# A nanobody interface with a Microbacteriaceae thioredoxin family protein

The target was a thioredoxin family protein from Microbacteriaceae, or possibly one domain of it.

Target sequence: MTRDLTPVPTVEVLHIDECPGWRLAAAGVRLALSNLGRDDVPVGEVLISSADEAAVTAFAGSPTILVNGVDLFPSDGRTADLACRVYRSATGLAPSPGAEQIESALRARL

Starting nanobody, numbered sequentially along the chain: DVQLQASGGGSVQAGGSLRLSCVASQNISRMILLGWYRQVPGSQRERVALIFDGKIDYAGSVEGRFTISRDNAKNSIYLQMNNLKPEDSAVYYCRAIYPDDYWGQGTQVTVSS

Modelled complex:
Amino acid sequence: MTRDLTPVPTVEVLHIDECPGWRLAAAGVRLALSNLGRDDVPVGEVLISSADEAAVTAFAGSPTILVNGVDLFPSDGRTADLACRVYRSATGLAPSPGAEQIESALRARL
Amino acid sequence: DVQLQASGGGSVQAGGSLRLSCVASQNISRMILLGWYRQVPGSQRERVALIFDGKIDYAGSVEGRFTISRDNAKNSIYLQMNNLKPEDSAVYYCRAIYPDDYWGQGTQVTVSS
């Protein structure tokens, strides 16, 4: 195959250290990619250390999961400060999206 | 950074049992995912059994026959495989995530009819 028509997407987990959910989110991303047969997709964990760093990214609270710079779970953006994020699940609010939520969202985006 | 060493594979006749072990070089008590995958040459690795965020999940083909467990004091993960079938023949790999992704080097399981 001599043509490169589609760039490989990237996934980033933006986080601040004060928020407990980012490691679970990162693990959930890696599990989801394996389940989708997409171990070719690189995953990065990115520490956001200042409001200036948050302002130049699509950070929407920790953790934020980006696919090619675009939030996997778009929200109204009310938590753009250096703050912890909550995610809606079938059982209520959680500090990270569930592994099944991540896999479903990645399937639609990859 | 984290090294995983799998062992316990071997040859067994159909209907037999094996117990796989995976020893980690670091404390496994904080790992978010611990699990076993298997691979037949020419195919993708496939999930066998996982402990993820305290929940255990098995592939349908092994449910009721295989049991995953852990011993945090020994930094070890186990796979008890009962009622083995020829289609269970594969290289078995252990995996750990926190949040970096670590794989063992594998142990061969061969089930003859």
């Amino acid at each position: 195959m001599t043509r490169d028509l589609t760039p490989v997407p990237t996934v980033e987990v933006l986080h601040i250290d004060e928020c407990p959910g980012w490691r679970l989110a990162a693990a959930g991303v890696r599990l989801a990619l394996s389940n989708l047969g997409r171990d070719d997709v690189p995953v990065g964990e990115v520490l956001i250390s200042s409001a200036d760093e948050a302002a130049v990214t699509a950070f929407a609270g920790s953790p934020t999961i980006l696919v090619n710079g675009v939030d996997l779970f778009p929200s109204d953006g009310r938590t753009a400060d250096l703050a912890c994020r909550v995610y809606r699940s079938a059982t209520g609010l959680a500090p990270s999206p569930g592994a099944e939520q991540i896999e479903s969202a990645l399937r639609a985006r990859l | 950074d984290v090294q995983l060493q799998a062992s316990g594979g071997g040859s067994v006749q159909a209907g037999g049992s094996l117990r796989l072990s995976c020893v980690a070089s670091q404390n496994i008590s904080r790992m978010i995912l611990l699990g076993w995958y298997r691979q037949v040459p020419g195919s993708q690795r496939e999930r066998v059994a996982l402990i993820f965020d305290g929940k255990i999940d098995y592939a349908g083909s092994v449910e009721g026959r295989f049991t995953i467990s852990r011993d945090n004091a020994k930094n070890s993960i186990y796979l008890q495989m009962n009622n083995l079938k020829p289609e269970d023949s594969a290289v078995y790999y252990c995996r750990a995530i926190y949040p970096d992704d670590y794989w063992g080097q594998g142990t061969q399981v061969t089930v003859s009819s």

All structures and changes in binding described here were predicted by computer, and none was measured experimentally.

## The CDR2 and CDR3 contacts

The first trial, Phe52→Tyr + Arg95→Tyr, made predicted binding far weaker and was discarded. In CDR2, Phe52 had lain against the target's Leu24, Ala27, Gly28, Leu31 and Ala99, while Arg95 in CDR3 had formed a hydrogen bond to target Ser34. The variant had no reliable bound arrangement. An added hydroxyl may have suited the nonpolar patch poorly, or the Ser34 bond may have been missed, but the two effects could not be separated.

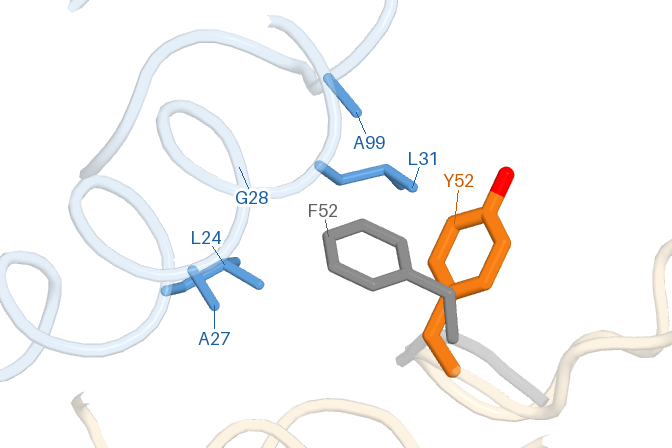
Phe52→Tyr, overlaid on the earlier pose beside target Leu24, Ala27, Gly28, Leu31 and Ala99, with the old side chain gray, the new one orange and target residues blue. The close-ups each come from a single predicted structure, whose polar contacts are dashed; the description keeps to bonds found in a majority of the models.

Tyr98→Glu, in CDR3, strengthened predicted binding and became the baseline. Tyrosine had rested against the target's Arg23, whereas glutamate formed a salt bridge with it. Pairing opposite charges probably accounted for the gain, which came even though the binder's Phe52 lost its contact with target Gly28.

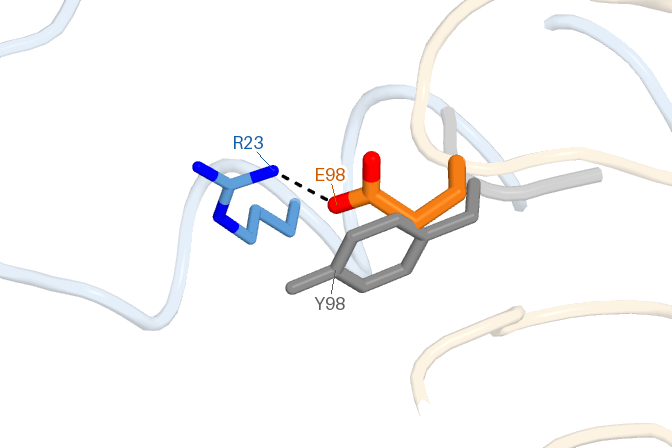
Tyr98→Glu with target Arg23.

With Pro99→Leu + Asp100→Tyr, predicted binding was much weaker, and neither edit was kept. In the baseline, Pro99 of CDR3 lay against target Trp22 and Glu45, and its backbone made a hydrogen bond to target Arg30. Asp100 sat near the similarly charged Glu45. Removing that acid might have relieved repulsion, yet the variant could not be placed with confidence. Two larger side chains may have crowded the loop.

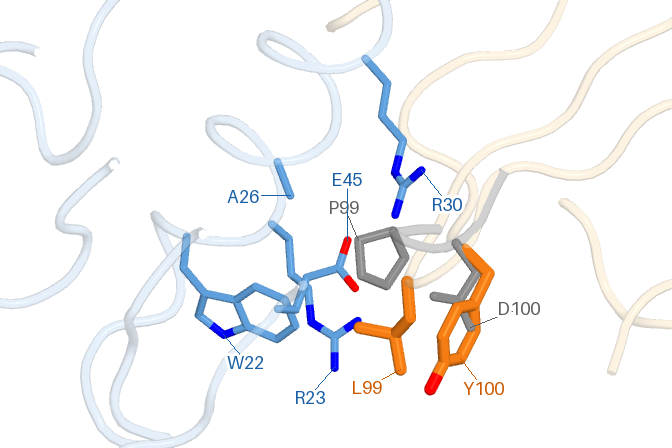
Pro99→Leu + Asp100→Tyr, overlaid on the earlier pose near target Trp22, Arg23, Arg30 and Glu45.

Glu98→Thr weakened predicted binding, so glutamate stayed. The salt bridge to target Arg23 gave way to a backbone hydrogen bond with the same residue, and the binder's Pro99 picked up a contact with target Ala26. These apparently did not make up for the lost charge, which supported the view that position 98 benefited from an acid.

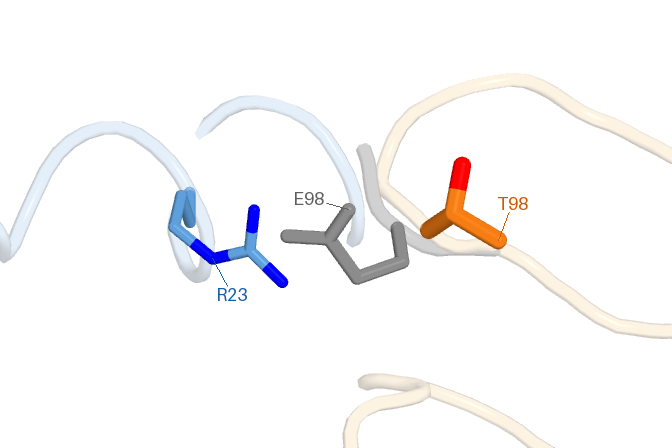
Glu98→Thr with target Arg23.

## CDR1 and the nonpolar face of the helix

Editing the binder's own Arg30, through Arg30→Tyr, left predicted binding essentially unchanged, and the baseline was retained. This CDR1 arginine had only grazed target Arg23, and tyrosine made no consistent contact. The position seemed too peripheral for either side chain to matter much.

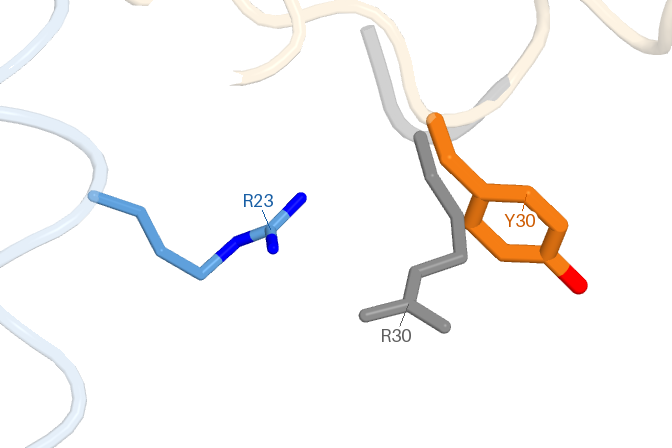
The binder edit Arg30→Tyr near target Arg23.

Predicted binding became far weaker with Ile97→Phe, which was not adopted. Ile97 in CDR3 had fitted against Ala27 and Arg30 on the target helix, and with phenylalanine no credible complex emerged. Since both side chains are hydrophobic, the likely problem was shape: a broad, rigid ring may not have fitted the space that a branched aliphatic group filled.

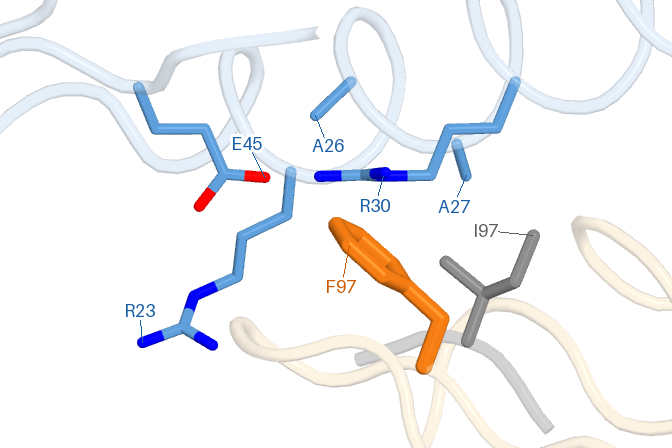
Ile97→Phe among target Arg23, Ala26, Ala27, Arg30 and Glu45.

The pair Ile32→Glu + Phe52→Met gave much weaker predicted binding and was set aside. Ile32 in CDR1 had covered target Arg23, Leu24 and Ala27, adjoining the patch under Phe52. The model found no dependable placement for the variant. Although glutamate might in principle have paired with Arg23, it would also have brought a charge against leucine and alanine, while methionine lacked the flat ring of Phe52. Either edit could have been responsible.

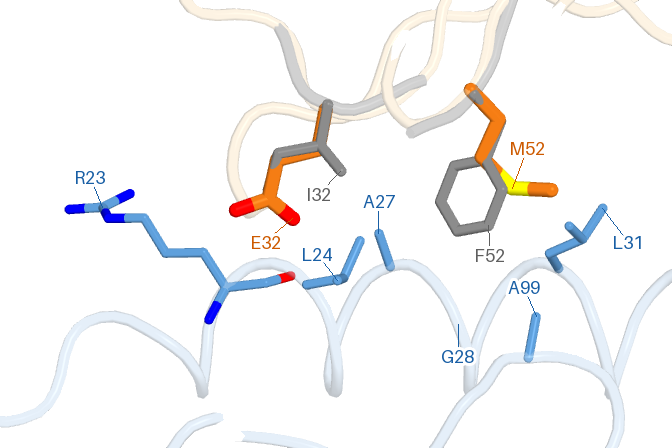
Ile32→Glu + Phe52→Met, overlaid on the earlier pose with target Arg23, Leu24, Ala27 and Leu31.

## The CDR3 aspartates

Asp100→Ser made no appreciable difference to predicted binding and was not carried forward. Serine removed the negative charge near target Glu45 and lightly brushed target Arg30, while the binder's Pro99 gained a contact with target Ala26. The aspartate was evidently dispensable, but relieving the apparent repulsion was not enough to help.

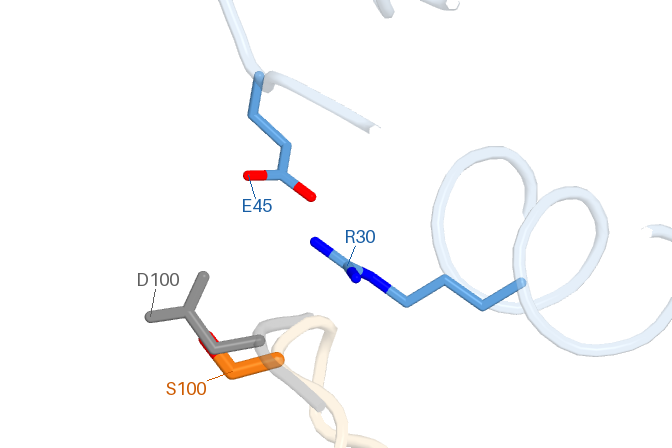
Asp100→Ser with target Arg30 and Glu45.

One residue along, Asp101→Gly left predicted binding far weaker, and the aspartate was retained. It had lain against target Arg30, and without it the binder's position became uncertain. Glycine removed both that contact and a negative charge beside the arginine, and it may also have loosened CDR3. The two neighboring aspartates thus appeared to play quite different roles.

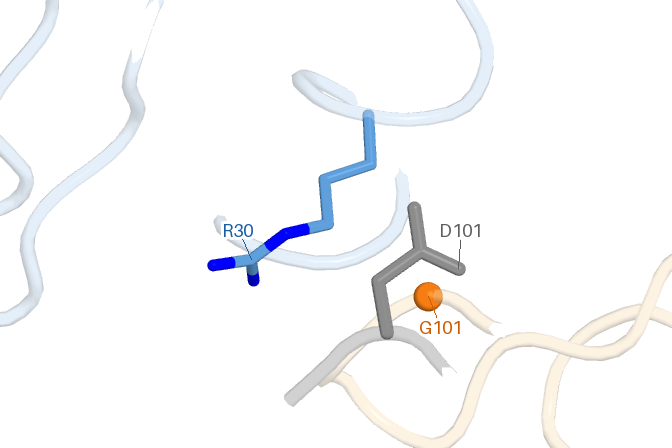
Asp101→Gly with target Arg30.

## Around target Leu24 and Ala27

Ile32→Gln + Asp53→Val greatly weakened predicted binding, leaving the baseline in place. Both original residues had touched target Leu24, Asp53 from CDR2 and Ile32 as part of its wider contact with Arg23 and Ala27. No convincing bound structure remained. Glutamine may have been too polar for this surface even without a charge, though an effect of valine on CDR2 could not be excluded.

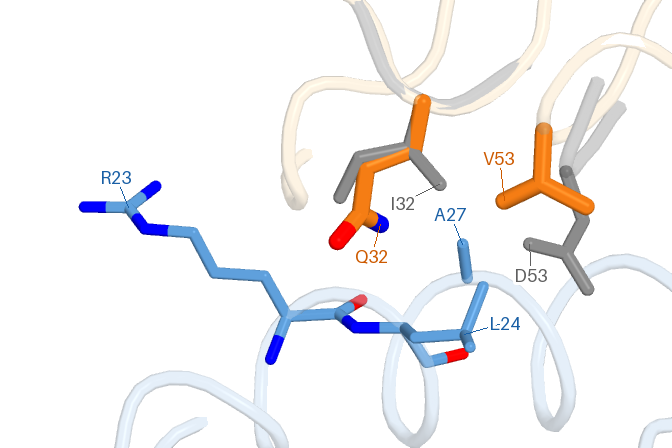
Ile32→Gln + Asp53→Val, overlaid on the earlier pose with target Arg23, Leu24 and Ala27.

Much weaker predicted binding also followed Asp53→Glu + Ile97→Phe, and both edits were dropped. The original contacts, Asp53 with target Leu24 and Ile97 with target Ala27 and Arg30, had no trustworthy counterparts in the variant. Because Ile97→Phe had been similarly damaging alone, the trial said little about lengthening the acid at position 53.

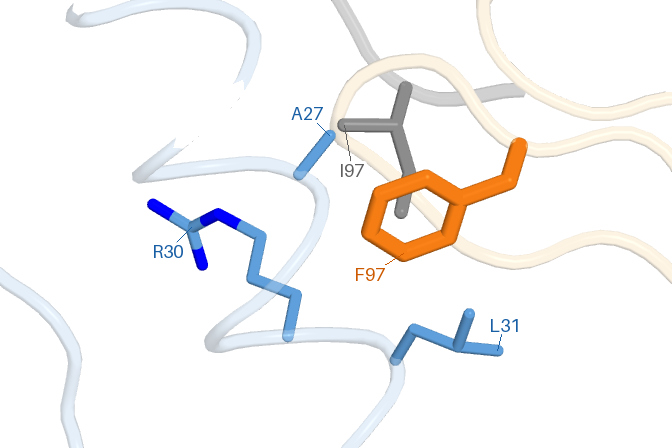
Ile97→Phe, from the pair that included Asp53→Glu, with target Ala27, Arg30 and Leu31.

For Ile32→Glu + Asp100→Trp, binding was predicted to be far weaker, and the variant was abandoned. It replaced the nonpolar cover over target Arg23, Leu24 and Ala27 with an acid, and put a large ring where aspartate had neighbored target Glu45. Its docking was unresolved. Every variant with a polar residue at position 32 had now fared badly, suggesting a need for hydrophobic contact there, although each had carried a second edit.

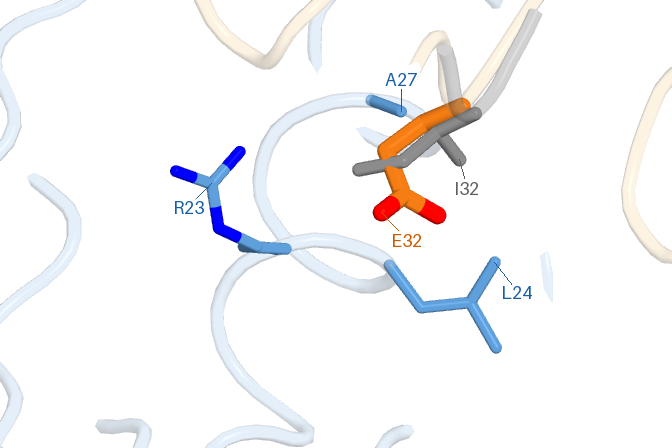
Ile32→Glu, from the pair that included Asp100→Trp, with target Arg23, Leu24 and Ala27.

Ile97→Val + Pro99→Phe made predicted binding much weaker and was not kept. Valine shortened the side chain that had met target Ala27 and Arg30, while phenylalanine replaced the compact proline beside target Trp22 and Glu45. The model could not settle on a complex. A gap at position 97 and crowding at position 99 were both plausible causes.

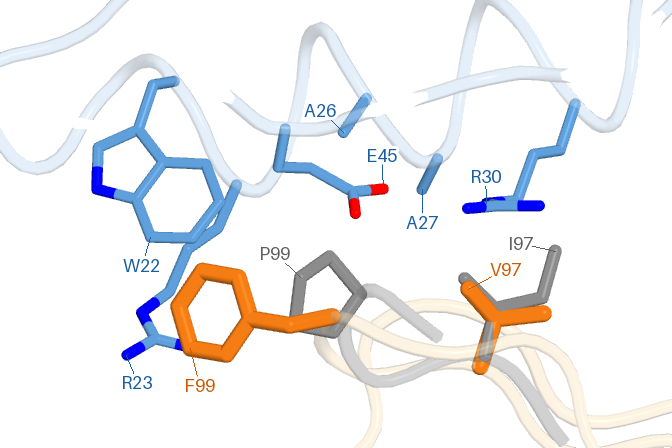
Ile97→Val + Pro99→Phe, overlaid on the earlier pose with target Trp22, Ala27, Arg30 and Glu45.

## The contacts at target Ser34 and Leu31

Arg95→Thr led to weaker predicted binding, so arginine remained. Its hydrogen bond to target Ser34 disappeared, and the nanobody took up a different pose in which Thr95 touched and hydrogen-bonded to target Arg23. Threonine was presumably too short to reach Ser34 from the original position, and the shift suggested that Arg95 helped to orient the binder.

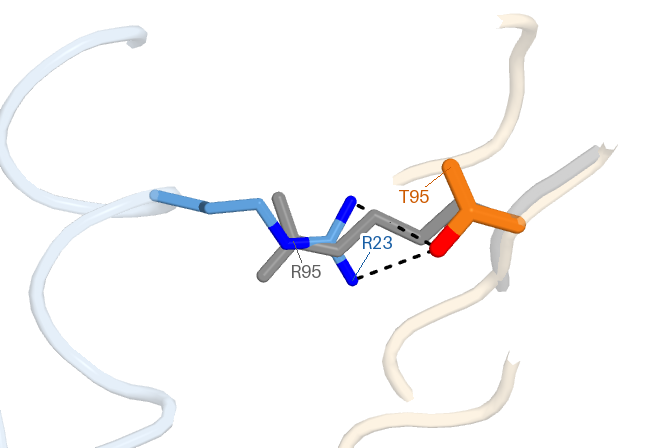
Arg95→Thr with target Arg23, the old binder overlaid on the new pose.

Phe52→Ser produced far weaker predicted binding and was discarded. The ring had spanned target Leu24, Ala27, Leu31 and Ala99, a surface that a small polar side chain could hardly cover, and no reliable pose was found. As a single edit, this gave the clearest evidence that Phe52 was central to the modelled interface.

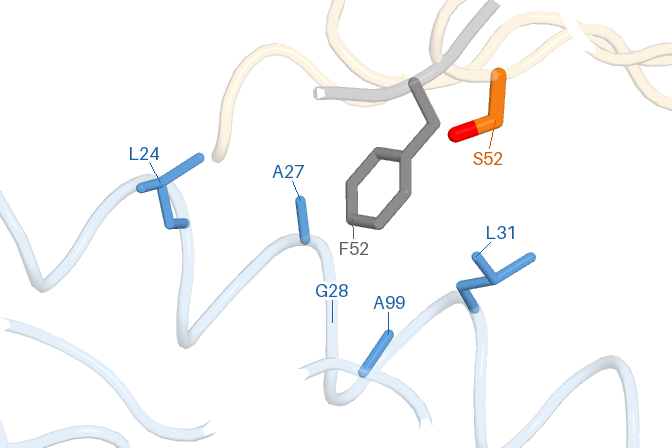
Phe52→Ser with target Leu24, Ala27, Gly28, Leu31 and Ala99.

## The CDR3 loop beside target Arg23 and Arg30

Pro99→Gly + Asp100→Arg strengthened predicted binding, and the pair entered the baseline. Gly99 gave up proline's contacts with target Trp22 and Glu45 but preserved the backbone hydrogen bond to target Arg30. Arg100 removed the acid near Glu45, though it made only glancing contact with that residue and with target Arg30.

Elsewhere in the binder, Asp101 formed a salt bridge with target Arg30, Phe52 regained its contact with target Gly28, and the framework residue Gln44 hydrogen-bonded to the backbone of target Gly37. A more flexible loop or the reversed charge may have let the binder seat more closely, but neither edit was tested alone.

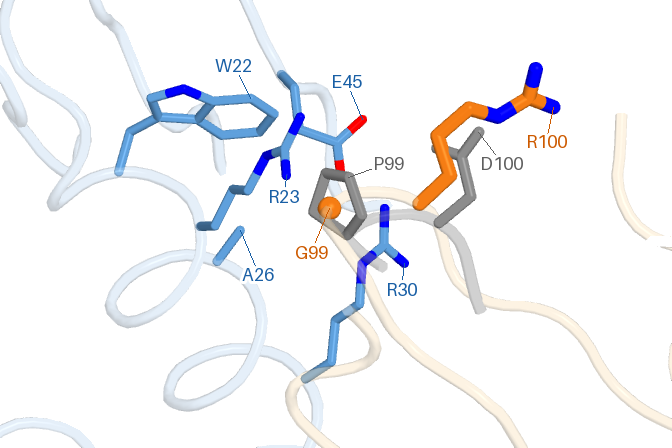
Pro99→Gly + Asp100→Arg with target Trp22, Arg23, Ala26, Arg30 and Glu45.

Predicted binding was stronger again with Met31→Phe + Glu98→Asp, and both edits were carried forward. Glu98 had lain against target Arg23 and formed a salt bridge with it. Asp98 kept the bridge and made a backbone hydrogen bond in place of the packing, perhaps because the shorter acid drew the loop closer. Neither methionine nor phenylalanine at CDR1 position 31 made steady contact with the target. The visible change was therefore at position 98, but an indirect contribution from Phe31 remained possible.

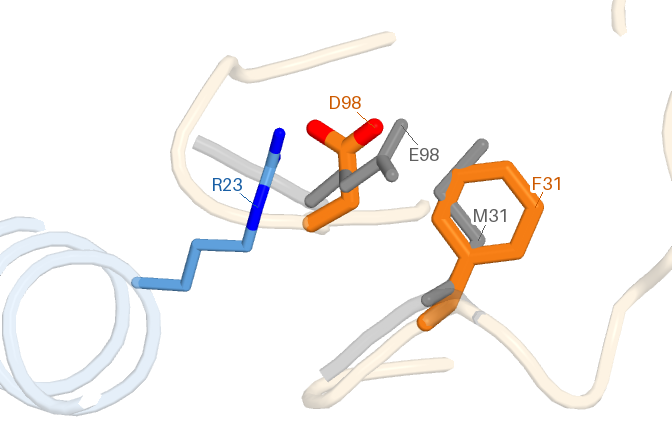
Met31→Phe + Glu98→Asp with target Arg23.

## What the target favored

This last baseline was the best design, differing from the start by Met31→Phe + Tyr98→Asp + Pro99→Gly + Asp100→Arg. Its predicted binding was far stronger than that of the starting nanobody, although the interface was modelled with only moderate confidence.

Final sequence: DVQLQASGGGSVQAGGSLRLSCVASQNISRFILLGWYRQVPGSQRERVALIFDGKIDYAGSVEGRFTISRDNAKNSIYLQMNNLKPEDSAVYYCRAIDGRDYWGQGTQVTVSS

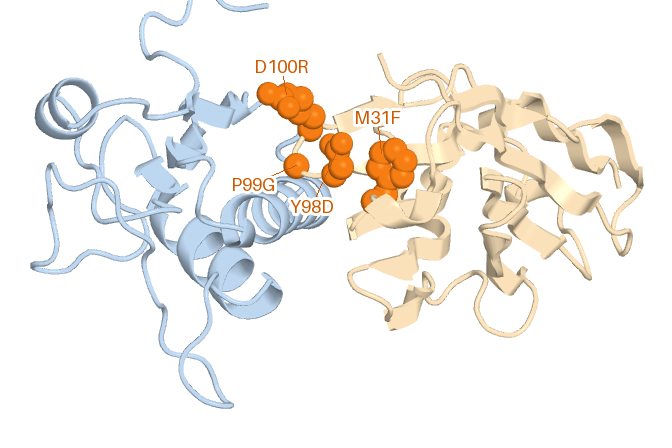
The final complex, with the target pale blue, the binder pale orange and side chains that differ from the start shown as orange spheres.

The predictions favored a binder that covered the nonpolar face of the target helix, formed by Leu24, Ala27, Gly28 and Leu31, with well-fitted hydrophobic side chains. Phenylalanine at binder position 52 and isoleucine at 97 had the most direct support, with Ile32 and Leu33 completing the cover and Asp53 touching target Leu24.

Around this core, the predictions favored acids at binder positions 98 and 101 to pair with target Arg23 and Arg30, and the long Arg95 to reach target Ser34. Glycine at 99 with arginine at 100 also suited the site, preserving the backbone bond to target Arg30, even though Arg100 ended near the positive charge of target Arg23.

The edits to avoid, on these predictions, were a small polar residue at binder position 52, an aromatic ring at 97, a short side chain at 95, and loss of the acid at 98 or 101. Polar residues at 32, leucine or phenylalanine at 99, and aromatic rings at 100 were also disfavored, though only on the evidence of paired edits.